The target is a winged helix-turn-helix domain-containing protein from Burkholderiales. The site addressed by the binder, a 63-residue miniprotein, is mostly helical, with smaller contributions from strands and a loop.

Target sequence: MAKKKATTRAAALKQILVQIPGNDSASQRQRALTAMQTLGSVTTFELMRHLDVYDPRPRIFELRHHHGHSIKTVTRVEQTEAGVPHRVGVYLLEVAQ

Starting binder sequence: RRIDEQEMFADFEEFLYRQLVAAAGGSESPPLTPETEAIITRAWAAAGRIFDELVRLEEEEEQ

Predicted starting complex, target first:
């Protein structure tokens, strides 16, 4: 029926934007949170490009410190089509143990 | 490079949070009001601009 790898991730991001379409900070926080809850993680590129969170840092700050979510920021190295390594920020929602 | 983006923004994040907690009378996780959101948004925008300028100046100095 539906593929679950790359197309599932893209479909989930698209659906989150459809379901939560506002441009206010609360909508942006909700989209970021929903993406992390649904996918386990979300990159800074995905937030900016696919979820209309055009500056993720203040929104993640608010989720982390004002809403109390355990969000880890890590850096991943990815290569562009030209083979140039780029550092990509990744936000992961951790489940408190 | 001598400026570490991750370290600088981690320090800025801690500083900003401590200032917001102090402004809220020491309460952890203070309520998010429209005024506080505006402050956070502007502070992060300013920090990003400062970081970009510091990196640019460092690159020019090393050239």
């Amino acid at each position: 029926m539906a593929k679950k790898k790359a197309t599932t991730r893209a479909a989930a991001l698209k659906q989150i934007l459809v379901q939560i379409p506002g441009n206010d900070s609360a909508s942006q926080r909700q989209r970021a949170l929903t993406a992390m809850q649904t996918l386990g993680s979300v990159t800074t590129f995905e937030l900016m490009r696919h979820l209309d969170v055009y500056d993720p840092r203040p929104r993640i700050f608010e989720l982390r410190h004002h809403h109390g979510h355990s969000i880890k920021t890590v850096t991943r190295v990815e290569q562009t089509e030209a083979g140039v390594p780029h550092r990509v920020g990744v936000y992961l929602l951790e489940v408190a143990q | 490079r001598r400026i570490d983006e991750q370290e600088m923004f981690a320090d800025f994040e801690e500083f900003l949070y401590r200032q917001l907690v102090a402004a809220a009378g020491g309460s952890e996780s203070p309520p998010l009001t429209p005024e506080t959101e505006a402050i956070i948004t502007r502070a992060w925008a300013a920090a990003g601009r400062i970081f970009d300028e510091l990196v640019r100046l460092e690159e020019e100095e090393e050239q």

On the target, the site takes in a helical stretch bearing Arg57, Pro58, Arg59, Phe61, Glu62, Arg64, His65, His66 and His67. Around it lie the helical residues Ser25 and Arg29, the loop residue Asp55, and the strand residues Thr73, Thr75 and Arg87. The starting binder met this surface with two helices and the loop between them.

Every structure and every effect on binding described here came from computation rather than experiment. Each step made one mutation in the template, meaning the best design so far, and was judged against it.

The p.Trp44Tyr variant far outperformed the starting template in predicted binding. In the binder's second helix, Trp44 had rested against target Arg57, Pro58 and Phe61, and tyrosine kept the same partners. Elsewhere, binder Glu5 gained a salt bridge to target Arg57, and binder Glu37 settled against target Ser25. The smaller aromatic ring may have let the binder seat more comfortably while still covering this patch. The variant became the template.

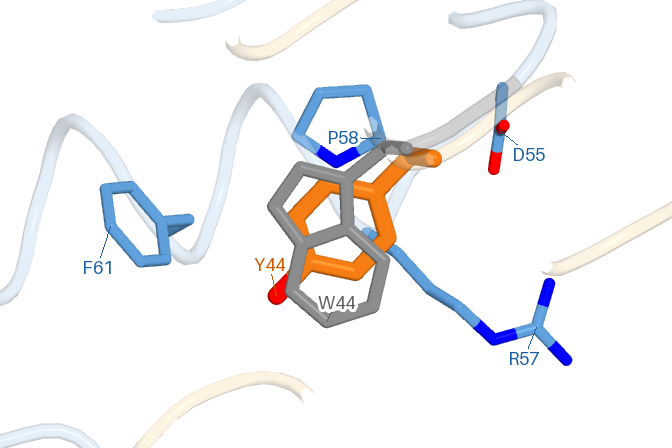
The p.Trp44Tyr mutation beside target Asp55, Arg57, Pro58 and Phe61, with the old side chain in gray, the new one in orange and target residues in blue. These views use one predicted model apiece and draw its polar contacts as dashes; the text goes by what most predictions agree on, which may be fewer bonds.

The p.Pro30Asn mutation was a large loss for predicted binding. Pro30, in the binder's connecting loop, only grazed target His66, yet the asparagine variant could not be placed reliably on the target. So light a contact does not explain the loss. Proline restricts the backbone, and it may have held the loop in a shape that suited the site. The template kept Pro30.

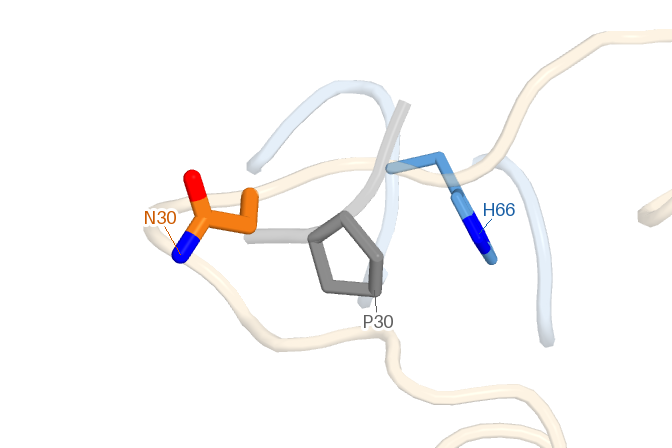
The p.Pro30Asn variant laid onto the template's pose, near target His66.

With p.Leu32Phe, the binder was predicted to hold the target about as tightly as the template did. Leu32, in the same loop, lay against target Glu62 and His66. Phenylalanine kept only His66, and binder Ile40 also lost its contact with target Glu62. The loop apparently had room for a larger hydrophobic group but drew no benefit from it, so leucine stayed.

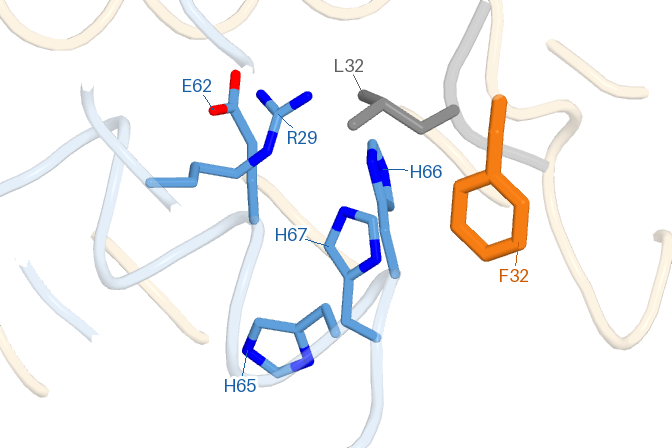
The p.Leu32Phe mutation among target Arg29, Glu62, His65, His66 and His67.

With p.Asp4Thr installed, the design was modelled as an inferior binder. Asp4, in a loop near the binder's amino terminus, brushed target Arg87, whereas threonine found no lasting partner. Binder Glu37 also stopped packing against target Ser25. Removing a negative charge near an arginine may have cost some attraction, even without close contact. The mutation was set aside.

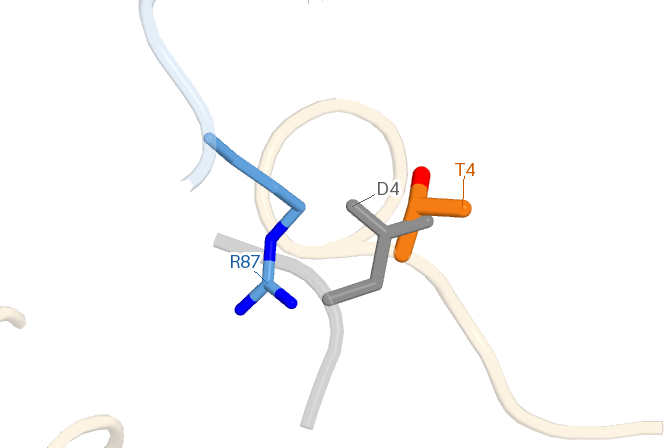
The p.Asp4Thr mutation with target Arg87.

The p.Asp4Glu variant underperformed the template in computed binding. Glutamate kept the charge and, being longer by a methylene group, turned the glancing contact with target Arg87 into a salt bridge. Binder Glu37, however, again lost its packing against target Ser25. Charge alone was evidently not enough at this position, and a new salt bridge did not guarantee a better interface overall. Asp4 remained.

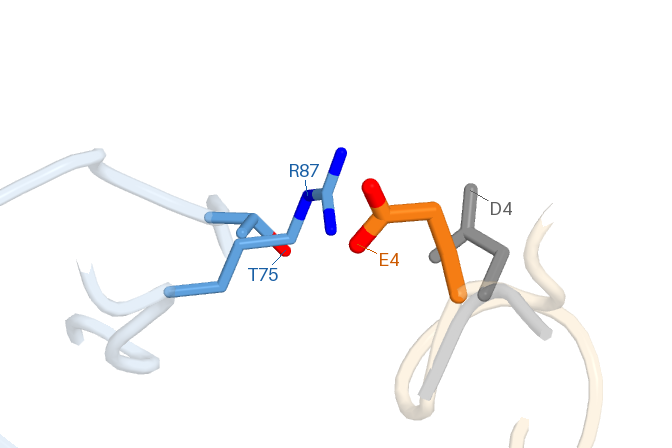
The p.Asp4Glu mutation with target Thr75 and Arg87.

In the next step, p.Asp4Leu was a large loss for modelled binding. Leucine branches much as aspartate does but is nonpolar, and it made no stable contact with target Arg87 or any other target residue. Binder Ser29 gained a hydrogen bond to the backbone of target His65, while binder Glu5 lost its salt bridge to target Arg57 and binder Glu37 its packing against target Ser25. These scattered changes suggest that the binder sat differently on the site. The template was unchanged.

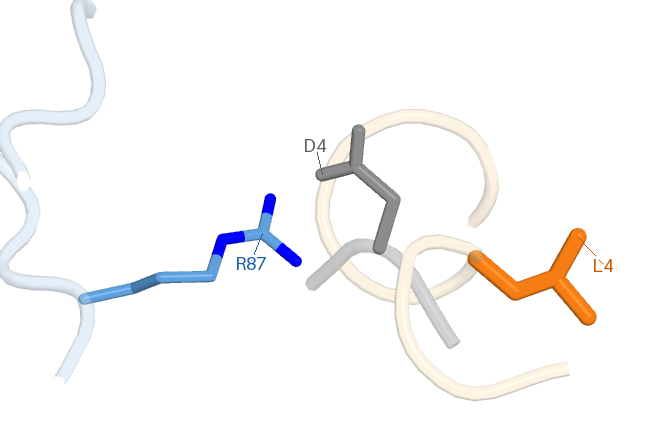
The p.Asp4Leu mutation with target Arg87.

As for p.Glu13Val, the binder was predicted to hold the target far more loosely. From the binder's first helix, Glu13 lay against target Phe61, Arg64 and His65, forming a salt bridge with the arginine and a hydrogen bond with the histidine. The valine variant had no dependable binding pose. Valine can make neither polar interaction and is less favorable in a helix, and either shortcoming could have contributed. Glu13 was retained.

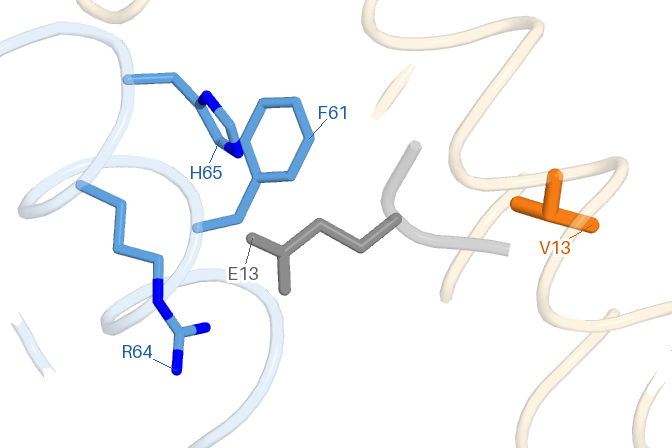
The p.Glu13Val variant laid onto the template's pose, with target Phe61, Arg64 and His65.

Carrying p.Thr41His, the design was expected to be a far inferior binder. Thr41, in the binder's second helix, had formed a hydrogen bond to target Arg59, and histidine made no persistent contact in its place. A new hydrogen bond from the backbone of binder Pro30 to target His66 did not compensate. Histidine can also form hydrogen bonds, but its bulky ring probably could not put an acceptor where the threonine hydroxyl had been. Threonine stayed.

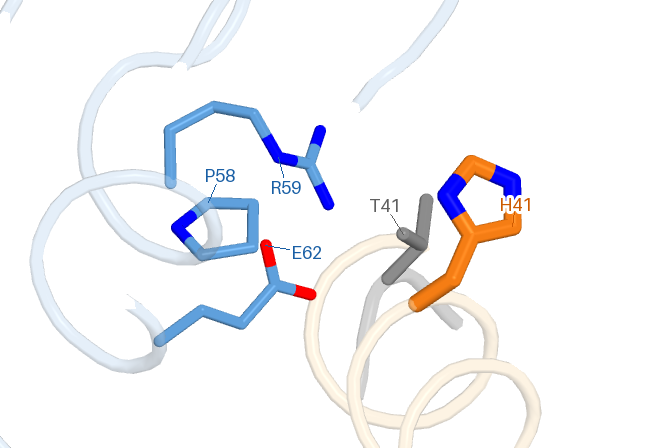
The p.Thr41His mutation beside target Pro58, Arg59 and Glu62.

The p.Thr36Val variant's predicted binding surpassed the template's. At this position in the binder's second helix, both residues only skimmed target His66. Binder Glu37 no longer sat close to the like charge of target Glu62, although it also lost its packing against target Ser25, and binder Glu5 lost its salt bridge to target Arg57. Swapping a hydroxyl for a methyl group may have helped indirectly by easing that repulsion, but these mixed changes do not settle the cause. The new template carried Val36 and Tyr44.

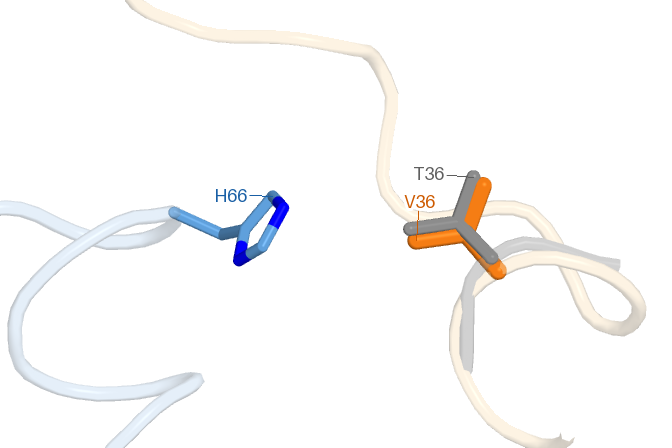
The p.Thr36Val mutation with target His66.

The p.Ile40Ala mutation was a heavy loss for computed binding. Ile40 reached from the binder's second helix to target Pro58, Phe61 and Glu62, and with alanine there the model found no convincing arrangement of the complex. Alanine suits a helix well, so the likelier problem was the space that a lone methyl group would leave in the middle of the interface. The template kept Ile40.

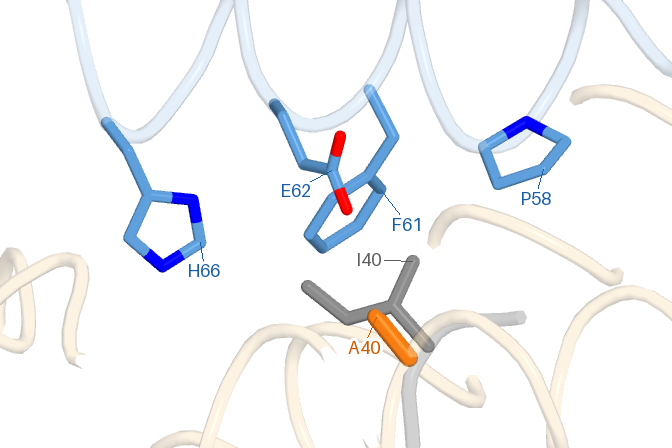
The p.Ile40Ala variant laid onto the template's pose, with target Pro58, Phe61, Glu62 and His66.

With p.Glu13Trp, the binder was predicted to grip the target much more weakly. Glutamate had combined packing against target Phe61 with polar bonds to target Arg64 and His65, whereas the tryptophan variant's position on the target was uncertain. An indole offers plenty of packing surface, but it has no negative charge and may have been too large for the space. The mutation was dropped.

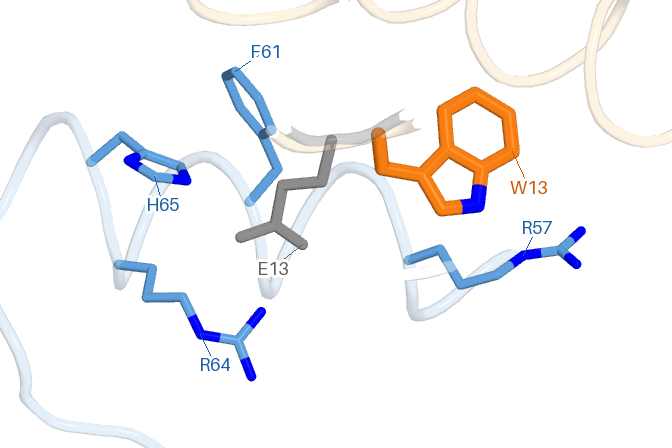
The p.Glu13Trp variant laid onto the template's pose, with target Arg57, Phe61, Arg64 and His65.

With p.Ser29Ile installed, the design was modelled as a superior binder. In the template, Ser29 of the connecting loop made only marginal contact with target His65. Isoleucine instead nestled against target Phe61 and His66. Adding hydrocarbon surface against these rings plausibly extended the nonpolar center of the interface, and the gain came even though binder Glu37 was again close to the like charge of target Glu62. Ile29 joined Val36 and Tyr44 in the template.

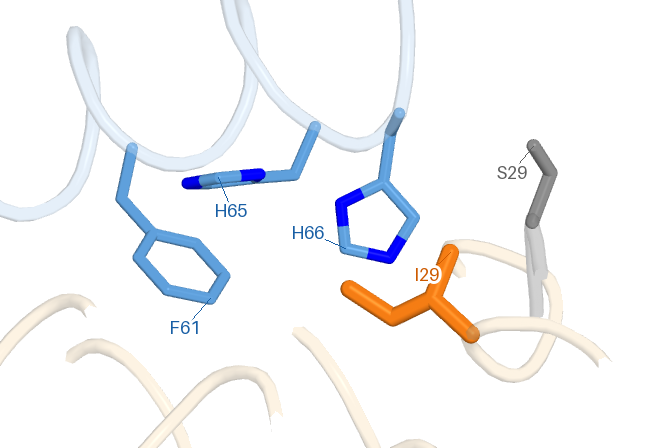
The p.Ser29Ile mutation beside target Phe61, His65 and His66.

The p.Ala38Arg variant roughly paralleled the template in predicted binding. Neither alanine nor arginine made a lasting target contact from this position in the binder's second helix. Although its neighbor Glu37 lay at the interface, even a long, charged side chain found no partner here, presumably because successive residues of a helix point in different directions. Ala38 was kept.

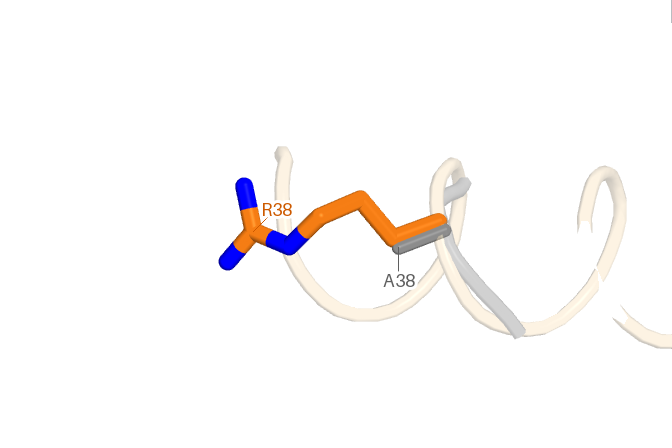
The p.Ala38Arg mutation, with no target residue near enough to be drawn.

The p.Glu61Ala mutation was essentially neutral for computed binding. Binder Glu61 lay at the far end of the second helix and did not engage the target, nor did the alanine that replaced it. A charge this far from the site seemed to matter little, and the mutation was not carried forward.

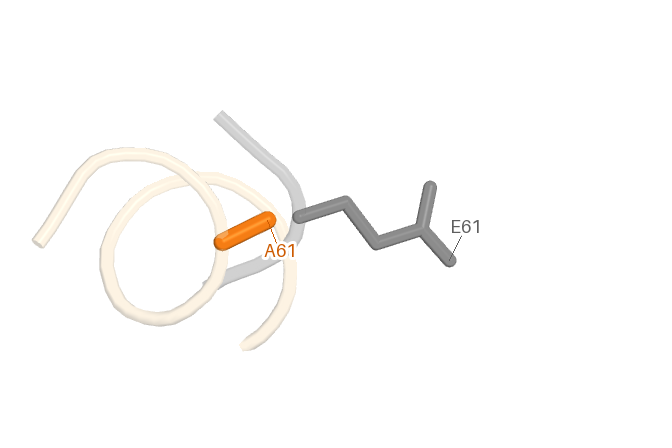
The binder's p.Glu61Ala mutation, with no target residue close enough to appear.

As for p.Met8Phe, the binder was expected to hold the target much as the template did. Both side chains, in the binder's first helix, lacked a steady partner on the target. Binder Glu5 regained its salt bridge to target Arg57 without a clear benefit. An added aromatic ring apparently offered little when it had no target surface to rest on, and Met8 stayed.

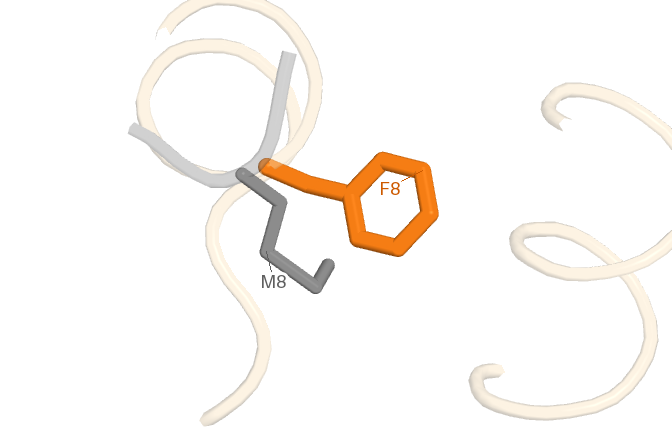
The p.Met8Phe mutation, with no target residue within drawing distance.

With p.Glu13Asp in place, the design was predicted to be a roughly equivalent binder. The shorter aspartate stopped packing against target Arg64 but preserved the salt bridge to it, along with the hydrogen bond to target His65 and the packing against target Phe61 and His65. Binder Glu5 also gained a salt bridge to target Arg57. Set beside the valine and tryptophan variants, this suggests that the carboxylate mattered more than the exact length of the side chain. The template kept glutamate.

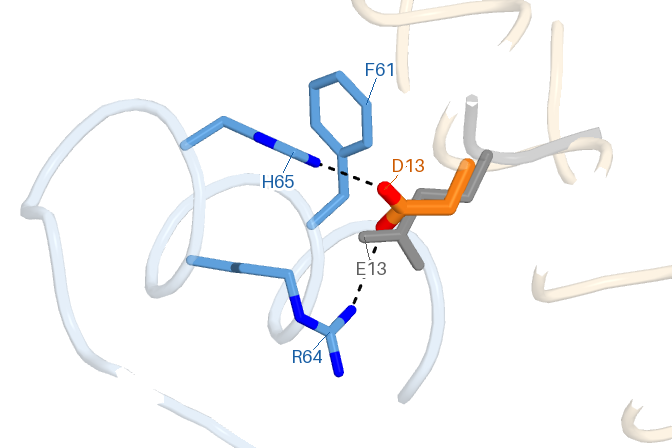
The p.Glu13Asp mutation beside target Phe61, Arg64 and His65.

The p.Asp4Tyr variant fell short of the template in modelled binding. In this template, binder Asp4 formed a salt bridge with target Arg87, and tyrosine gave that up without establishing a contact of its own. Since glutamate had also fared worse, the position seemed to favor aspartate's short reach together with its charge. Asp4 was retained.

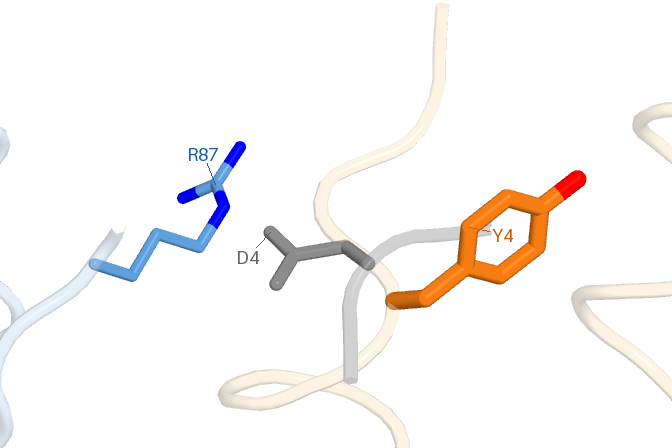
The p.Asp4Tyr mutation with target Arg87.

The p.Glu13Leu mutation was a large loss for predicted binding. Where glutamate had engaged target Phe61, Arg64 and His65, leucine left the binder without a trustworthy pose. Leucine is close to glutamate in size and forms helices readily, so the missing carboxylate is a more likely explanation than bulk or helix stability. The template was unchanged.

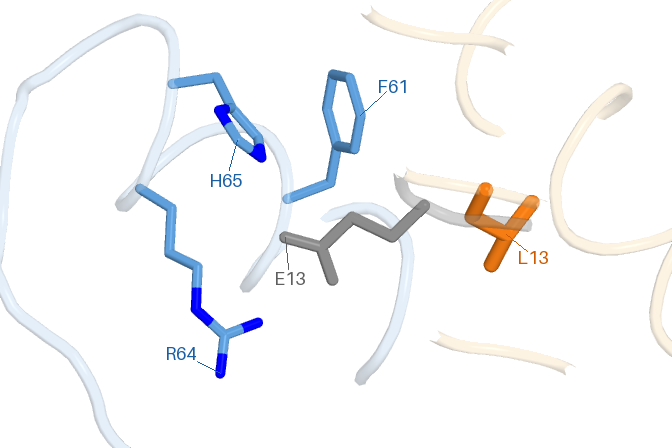
The p.Glu13Leu variant laid onto the template's pose, with target Phe61, Arg64 and His65.

When p.Glu13Val was made again, now alongside Ile29 and Val36, the binder was predicted to hold the target far more loosely than the template did. Once more it could not be positioned with confidence. The added packing from the loop apparently could not stand in for glutamate's bonds to target Arg64 and His65, and Glu13 stayed.

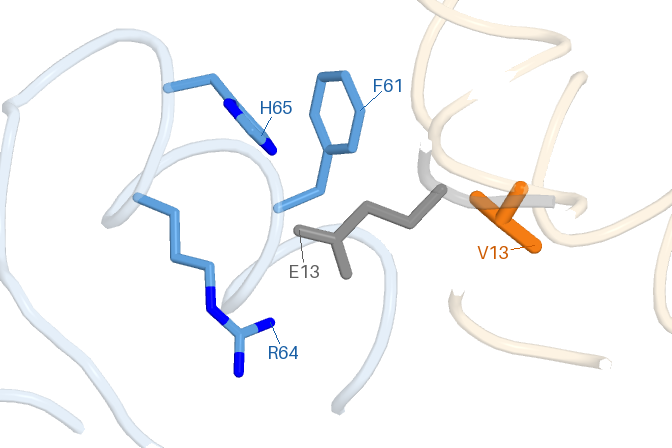
The p.Glu13Val variant laid onto the pose of the template containing Ile29 and Val36, with target Phe61, Arg64 and His65.

The best design of the series combined p.Ser29Ile, p.Thr36Val and p.Trp44Tyr. It ranked far above the starting binder in predicted binding, and its interface was modelled with confidence.

Final binder sequence: RRIDEQEMFADFEEFLYRQLVAAAGGSEIPPLTPEVEAIITRAYAAAGRIFDELVRLEEEEEQ

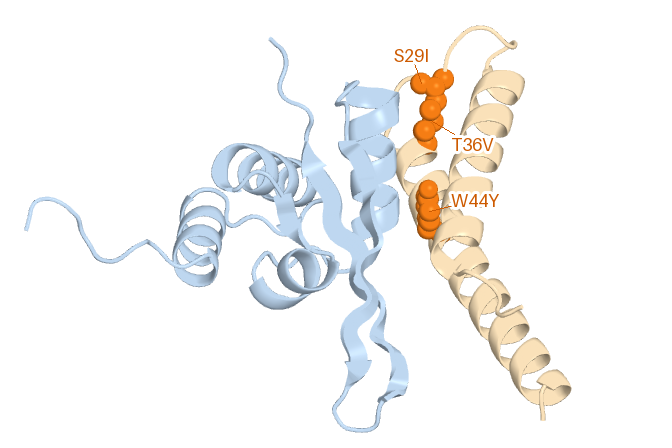
The whole final complex, with the target in pale blue, the binder in pale orange and the side chains of binder Ile29, Val36 and Tyr44 as orange spheres.

The predictions favor a binder that surrounds target Phe61 and the neighboring Arg57 and Pro58 with well-fitted hydrophobic and aromatic side chains. In the second helix, that means the bulk of isoleucine at position 40 and tyrosine in preference to tryptophan at 44. Binder Phe9, Leu16, Tyr17 and Leu20 complete this surface from the first helix, although they were never varied. Near target His66, the favored binder residues are isoleucine at 29, proline at 30, leucine or phenylalanine at 32, and valine at 36, whose benefit has no clear explanation in direct contact.

Around that center, the predictions favor specific polar partners for the target's arginines. Binder position 13 needs a carboxylate, from glutamate or aspartate, for target Arg64 and His65. Threonine at 41 suits target Arg59, and aspartate at 4 suits target Arg87 better than any replacement tried, glutamate included. The changes to avoid are a hydrophobic residue at 13, truncation at 40, histidine at 41, asparagine in place of the loop proline, and substitution of Asp4. The mutations at binder positions 8, 38 and 61, which lie away from the target, made little predicted difference.